# Reshaping a minibinder against the bleomycin resistance protein

A leucine on a helix, with charged residues a turn away on either side, marks the centre of this site on our target, the bleomycin resistance protein from Bacillales.

Target sequence: MKMIAAIPRFPVSLIQESILFYHKMGFEIVYSDSEYAILSMDKVEIHLFKWSETEGISKLVAQSCRIHVKKVEQFYEKYKDMNIIHPNGVLTRQNWGELDFTIIDLDNNAINFFQ

Starting binder: GARLVELLEEEGIYFFEISKREGESEEEAKARYRDVAKEYGIDEESVSVELIPLNRDTYLLVIYPKVDGDKGFLIFMSSARQREFLREAAEERR

Predicted complex (target, then binder):
């Protein structure tokens, strides 16, 4: 038995708008329609699904994930220039040794980039 | 042709699907925004354009107001979405 990958799935209000957001972050579109998108950068894959507030659907809170990267400072400078850094998630060396920062997408989903 | 798939009226952001043409480069496909802008009464000099490959046959063509760099665009979009999110959260607390 072998696990291969973990794939975060983020709820979004409008697929096309989020595609633009993530494409500007450097993600490529592998698949999309009005309800779903599959994004990819290097070996990382993220799925987006349209979140419905309609009757009978459980509320979903904004989601988060961590992405292990090389050259975390270079990612930080890029995304800082896009003004998407979480105000409490600026580039910080944590007590346990990791250097990380957090971005927030259009629907308040969060990605913590760490090295 | 271009098919309008979403319009964020308050932000002035148009999302179109356009079909890839045989022998067409991405640069040539992006330049088709001028014809689309003309059709929709958009001043082509007032906008920025993004071309996003969706699959082997289709691009998403995004036409939005010209801003300095990516910061202005994302702040603009984030603010509108955050206001709607906060309003909904306040209603849930009642």
């Amino acid at each position: 038995m072998k696990m291969i990958a973990a794939i975060p799935r983020f709820p979004v209000s409008l697929i096309q708008e989020s595609i633009l957001f993530y494409h500007k972050m450097g993600f490529e579109i592998v698949y999309s329609d009005s309800e779903y998108a599959i994004l990819s950068m290097d070996k990382v894959e993220i799925h987006l699904f349209k979140w419905s507030e309609t009757e009978g659907i459980s509320k979903l809170v904004a989601q988060s994930c961590r992405i292990h990267v090389k050259k975390v400072e270079q990612f930080y400078e890029k995304y800082k220039d896009m003004n998407i850094i979480h105000p409490n998630g600026v580039l910080t060396r944590q007590n346990w040794g990791e250097l990380d920062f957090t971005i927030i997408d259009l629907d308040n989903n969060a990605i913590n980039f760490f090295q | 042709g271009a098919r309008l798939v979403e319009l964020l009226e308050e932000e002035g952001i148009y999302f179109f699907e356009i079909s890839k043409r045989e022998g067409e480069s991405e640069e040539e496909a992006k330049a088709r925004y001028r014809d689309v802008a003309k059709e929709y009464g958009i001043d082509e000099e007032s906008v920025s354009v993004e071309l996003i490959p969706l699959n082997r046959d289709t691009y998403l063509l995004v036409i939005y107001p010209k801003v300095d760099g990516d910061k202005g665009f994302l702040i603009f979009m984030s603010s509108a979405r955050q206001r709607e999110f906060l309003r909904e959260a306040a209603e849930e607390r009642r």

That leucine, target Leu20, meets the binder's sheet and second helix, flanked by target Glu17 and Lys24. All structures and binding effects here are computed, not measured. Each variant is made from the best binder so far, the working design, and compared with it.

## Val62Phe and Lys71Trp

Binder Val62 rests on target Leu20, while Lys71 grazes target residues 80–83. This variant is predicted to bind more weakly than the starting design. No reliable pose emerges, so crowding by the larger rings is only a guess.

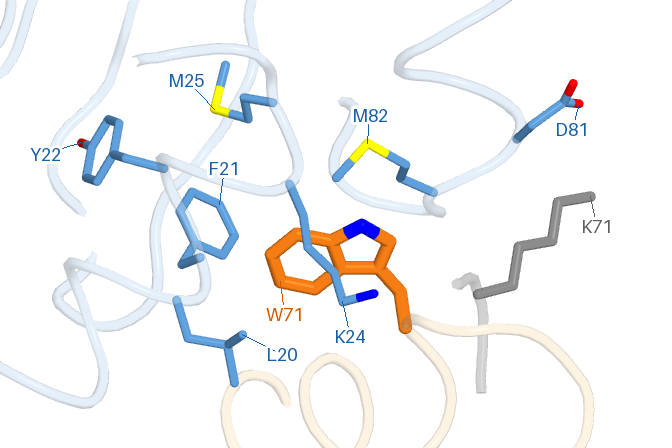
Lys71Trp laid onto the earlier pose, with the old side chain gray, the new one orange, and target residues including Phe21, Lys24 and Met82 blue. Throughout, dashed lines are the polar contacts of just the one model drawn; some don't hold up in repeat predictions, and the text doesn't count them.

## Glu11Asp and Glu84Arg

Neither binder glutamate has a steady target contact. Following these mutations, the target is expected to be bound better, and both are carried forward. Asp11 makes no lasting contact, but Arg84 hydrogen-bonds to target Ser13 and forms a salt bridge with target Glu17. Charge complementarity may help, though neither mutation is tested alone.

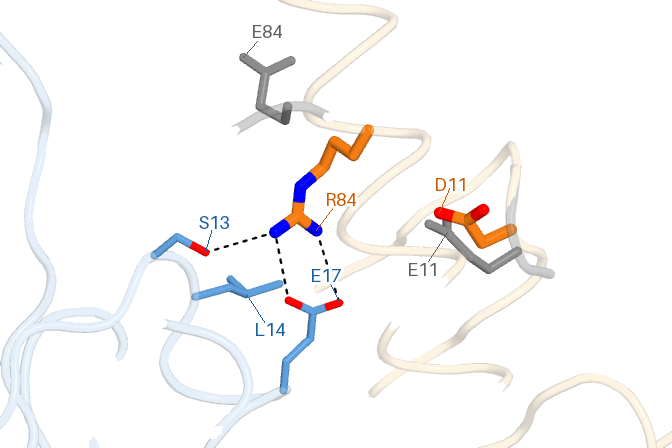
Glu84Arg and Glu11Asp, with target Ser13, Leu14 and Glu17.

## Leu51Ala and Leu60Phe

Binder Leu51 and Leu60 only brush target His23 and Ile19, respectively. The pair is predicted to reduce affinity. Phe60 now lies against target Gln16 and Ala51 keeps its light touch, so the contacts leave the loss unexplained.

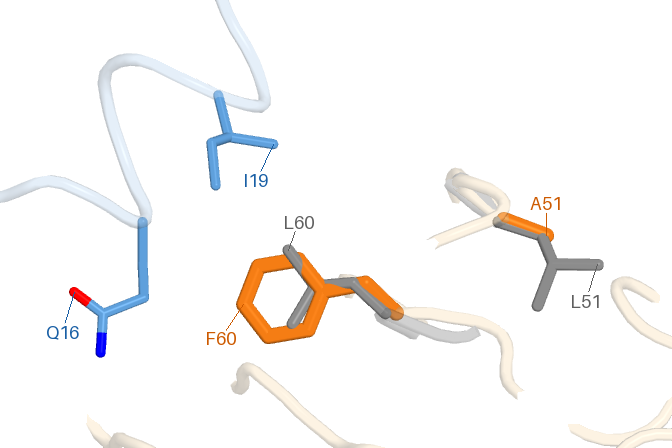
Leu60Phe and Leu51Ala, with target Gln16 and Ile19.

## Glu6Tyr and Arg81Val

Binder Glu6 touches target Leu14. Arg81 pairs with target Glu17 and Asp107 and hydrogen-bonds to target Ser13 and the Leu106 backbone. These mutations make for a worse predicted binder. Tyr6 keeps its contact, but Val81 retains only packing against target Leu106, suggesting that the lost polar network matters.

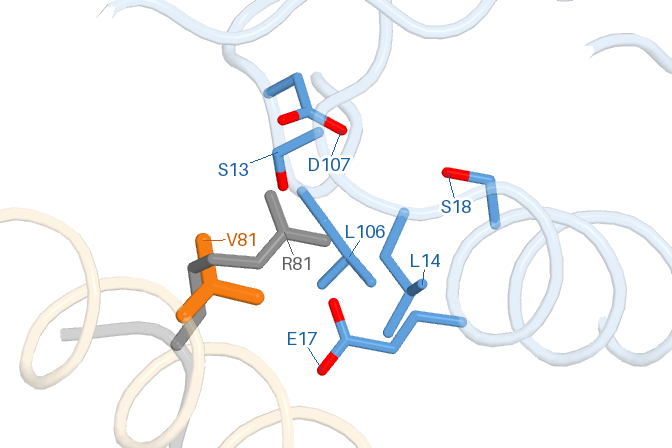
Arg81Val, with target Ser13, Glu17, Leu106 and Asp107.

## Phe73Tyr and Leu74Pro

Binder Phe73 covers target Leu20 and Lys24, and Leu74 meets target Phe21, Met82 and Ile84. Given these mutations, the design is expected to bind worse. The pose shifts and both positions lose those partners. Proline, lacking a backbone NH, may disturb the helix.

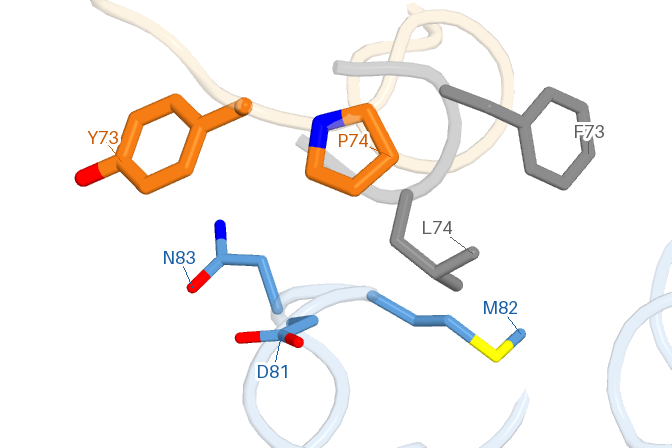
Phe73Tyr and Leu74Pro, with target Asp81, Met82 and Asn83.

## Val62Ile and Leu74Met

Binder Val62 sits on target Leu20, and Leu74 on the target's hydrophobic patch around Phe21. This variant is computed to bind about as strongly as the working design, which stays unchanged. Both replacements keep the same partners, suggesting tolerance for similar nonpolar side chains.

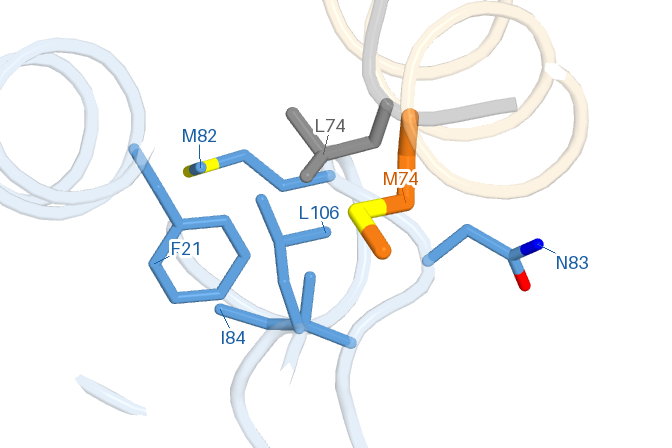
Leu74Met, with target Phe21, Met82 and Ile84.

## Ile52Val and Arg81Gln

Binder Ile52 contacts target Ile19, Leu20, His23 and Ile29, while Arg81 holds its polar network. After these mutations, predicted binding is worse. In a shifted pose, Val52 loses target Ile19 and Gln81 has no steady partner. A neutral amide cannot form salt bridges, which may explain the decline.

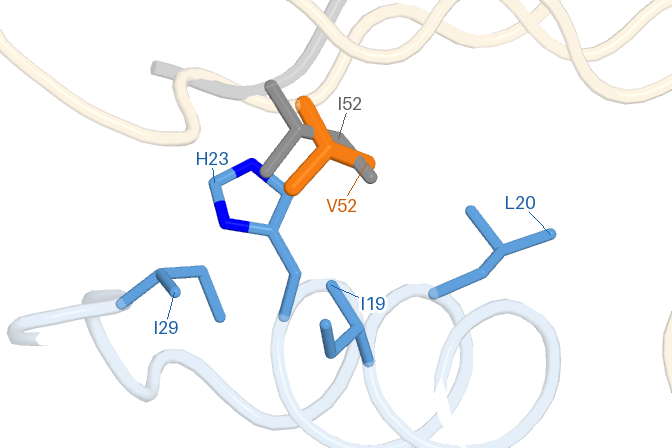
Ile52Val, with target Ile19, Leu20, His23 and Ile29.

## Glu50Asn and Leu74Lys

Binder Glu50 forms a salt bridge with target Lys24, and Leu74 occupies the hydrophobic patch. The pair is predicted to reduce affinity sharply. No dependable pose results. Removing a charge pair and placing a charge against nonpolar residues could both be costly.

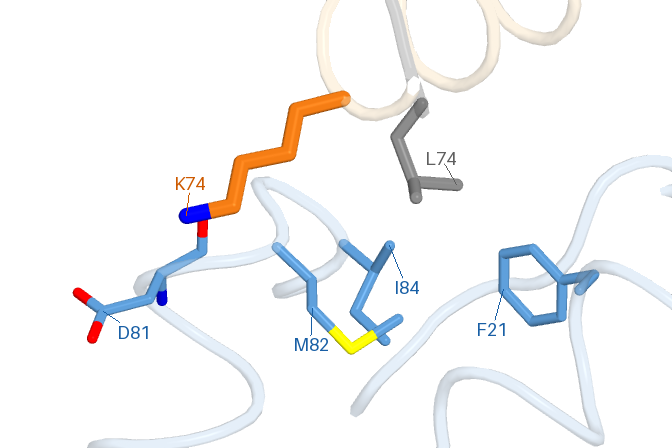
Leu74Lys, with target Phe21, Met82 and Ile84.

## Ile52Leu and Arg81Lys

Binder Ile52 lies against target Leu20 and its neighbours, and Arg81 bridges target Glu17 and Asp107. These mutations make for essentially unchanged predicted binding and are not kept. Leu52 loses target Ile29, while Lys81 preserves both salt bridges, so either positive side chain seems to serve in this pose.

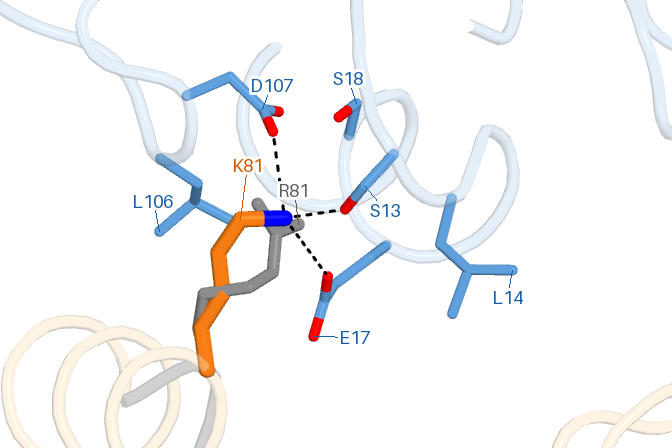
Arg81Lys, with target Ser13, Glu17 and Asp107.

## Phe15Glu and Pro53Lys

Binder Phe15 leans on target Gln16 and Glu17, while Pro53 skims target His23 and Ile29. With these mutations, the design is expected to bind far worse. It cannot be placed reliably, but repulsion between Glu15 and target Glu17 is a plausible contributor.

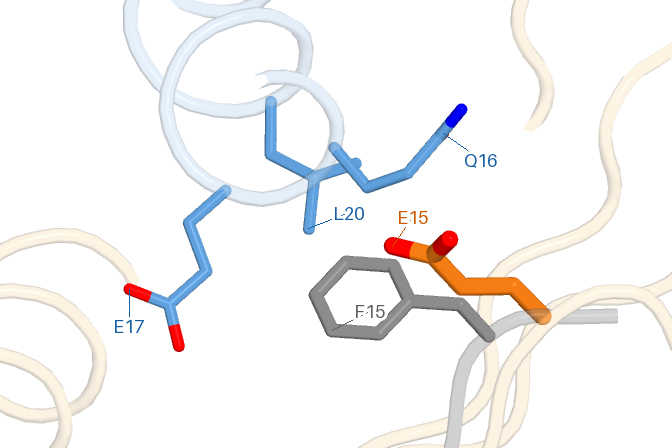
Phe15Glu, with target Gln16, Glu17 and Leu20.

## Ile52Val and Met77Gln

Binder Ile52 touches target Ile19, Leu20, His23 and Ile29, and Met77 touches target Glu17, Leu20 and Leu106. This variant is predicted to bind far more strongly, and becomes the working design.

The pose shifts. Val52 gives up target Ile19, while Gln77 lies against target Phe21 and Leu106 and hydrogen-bonds to the target's Met82 backbone. Binder Phe73 gains target Phe21 and Met82, and Arg81 now bonds to the target backbone at Ile104 and Asp105. Glutamine's amide may anchor this arrangement in a way methionine cannot, although its effect is not separated from that of Val52.

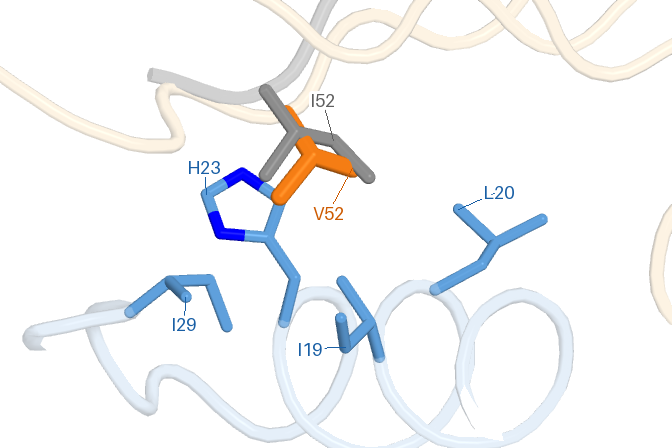
Ile52Val beside target Ile19, Leu20, His23 and Ile29.

## Arg81Met and Glu92Trp

Binder Arg81 holds the target backbone, while Glu92 scarcely reaches target Lys59. Following these mutations, the target is expected to be bound far worse. Trp92 finds no steady partner. Met81 still touches target Leu106, but its side chain cannot donate hydrogen bonds, a likely source of the loss.

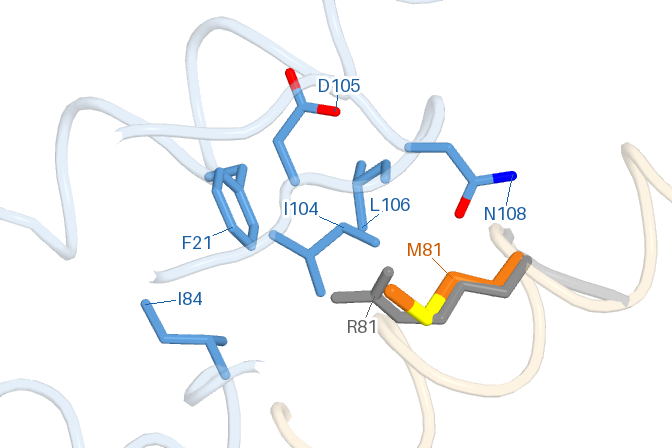
Arg81Met, with target Ile104, Asp105 and Leu106.

## Leu54Phe and Arg81Ser

Binder Leu54 rests on target Ile29, and Arg81 bonds to target Ile104 and Asp105. The pair is predicted to reduce affinity greatly. The binder moves, bringing Phe54 against target Gln16, Ile19 and Asp33, while Ser81 disengages. Serine is probably too short to replace arginine, and the new packing apparently cannot compensate.

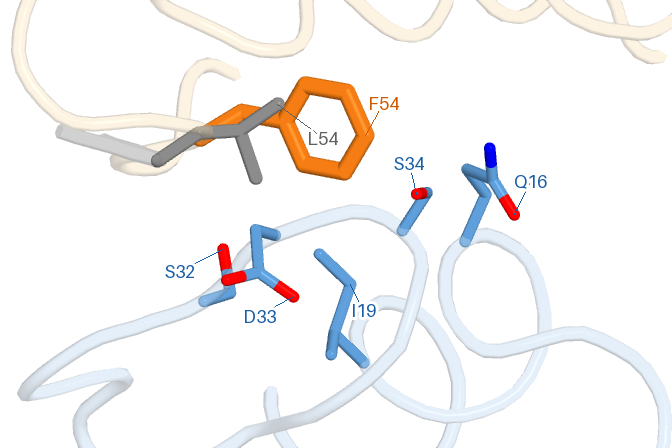
Leu54Phe, with target Gln16, Ile19 and Asp33.

## Arg83Ala and Arg87Gln

Binder Arg83 pairs with target Glu17, and Arg87 grazes target Ser13. These mutations make for a much worse predicted binder. Neither replacement holds a contact, and the shifted pose loses binder Gln77's hydrogen bond. The salt bridge may help keep the helix positioned.

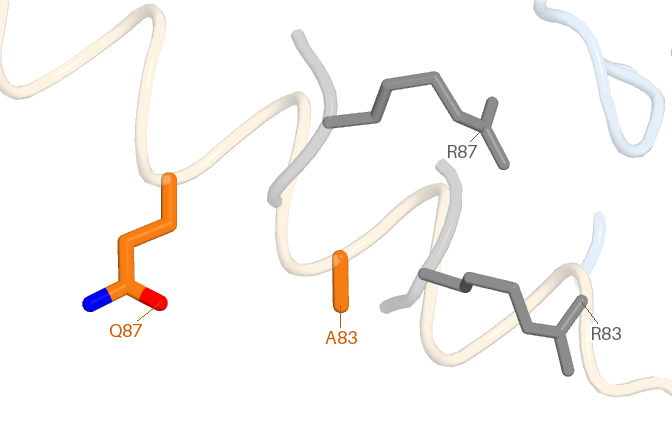
Arg87Gln and Arg83Ala, with no target residue near enough to draw.

## Glu50Ile and Gln77Trp

Binder Glu50 pairs with target Lys24, and Gln77 bonds to the target's Met82 backbone. Given these mutations, the design is expected to bind far worse. The pose is uncertain. Isoleucine cannot keep the salt bridge, and tryptophan may be too bulky for glutamine's place.

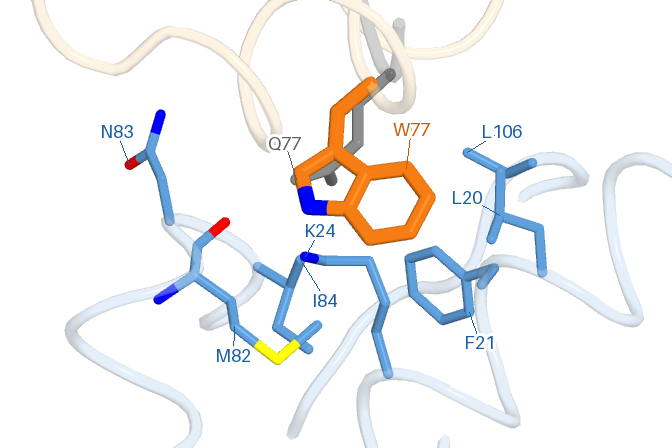
Gln77Trp, with target Phe21, Met82 and Leu106.

## Glu6Lys and Arg81Phe

Binder Glu6 meets target Leu14, and Arg81 grips the target backbone beside Leu106. This variant is computed to bind much more weakly. Lys6 keeps its contact, but Phe81 hardly reaches target Leu106. The missing hydrogen-bond donors again offer a likely explanation.

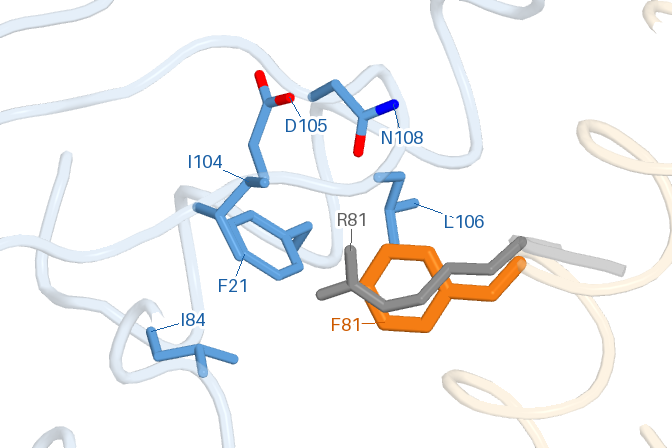
Arg81Phe, with target Ile104, Asp105 and Leu106.

## Val52Ile and Gln77Arg

Binder Val52 contacts target Leu20, His23 and Ile29, and Gln77 contacts target Phe21, Met82 and Leu106. After these mutations, predicted binding is far worse. Ile52 regains target Ile19, but the pose shifts and Arg77 only brushes target Asn83 and Ile84. A long, charged side chain probably fits this largely nonpolar patch poorly.

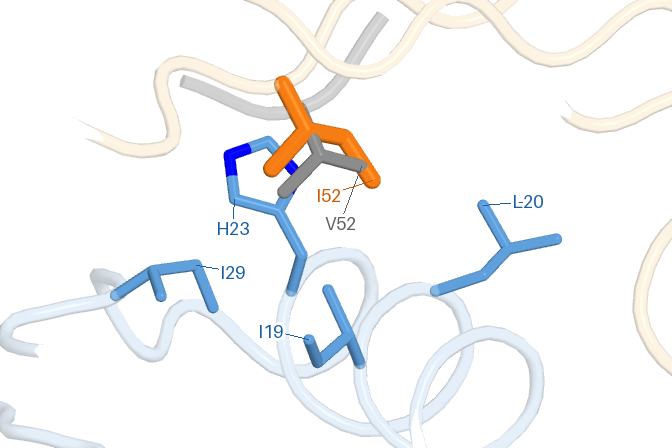
Val52Ile, with target Ile19, Leu20, His23 and Ile29.

## Gln77Arg and Glu92Arg

Binder Gln77 bonds to target Met82, while Glu92 lightly touches target Lys59. The pair is predicted to reduce affinity. Neither arginine finds a steady partner, and the shifted pose loses binder Arg83's salt bridge, again consistent with Gln77 helping to seat the helix.

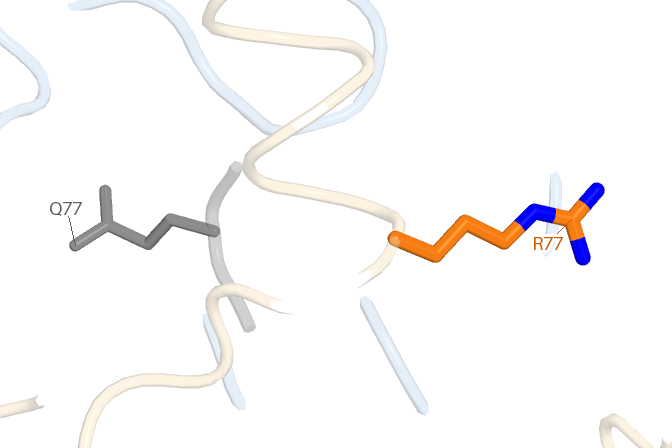
Gln77Arg, with no target residue within drawing range.

## What the target asks of a binder

The best design carries Glu11Asp, Ile52Val, Met77Gln and Glu84Arg. It is predicted to bind far better than the start, with a confidently modelled interface.

Final binder: GARLVELLEEDGIYFFEISKREGESEEEAKARYRDVAKEYGIDEESVSVELVPLNRDTYLLVIYPKVDGDKGFLIFQSSARQRRFLREAAEERR

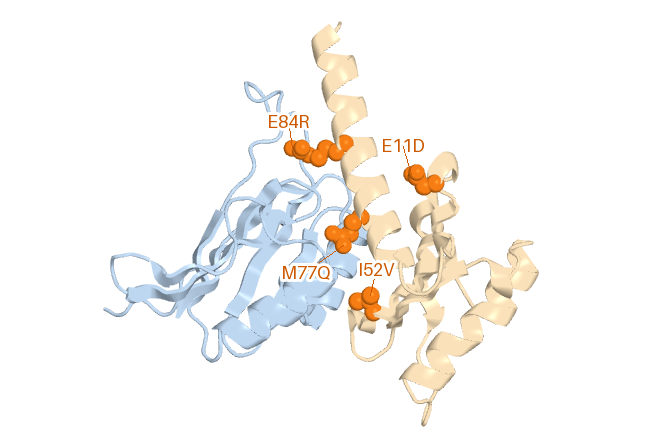
The whole final complex, with the target pale blue, the binder pale orange, and side chains that differ from the start as orange spheres.

The predictions favor nonpolar cover for target Leu20 and Phe21, supplied by modest aliphatic side chains at binder positions 52 and 62 and the rings of Phe73 and Phe76. Binder Phe15 extends that cover to target Gln16 and Glu17. At position 77 they favor glutamine, which can both pack and hydrogen-bond, and at 81 a long, positive donor: arginine, with lysine tolerated in the earlier pose.

Around this core, they favor complementary charges, with binder Glu50 facing target Lys24, Arg83 facing target Glu17, and Arg84 facing target Asp107. They disfavor uncharged residues at binder position 81, arginine or tryptophan at 77, proline or lysine at 74, an acid at 15, and removal of the salt bridges at 50 and 83. Because the mutations come in pairs, each single-position preference remains an inference.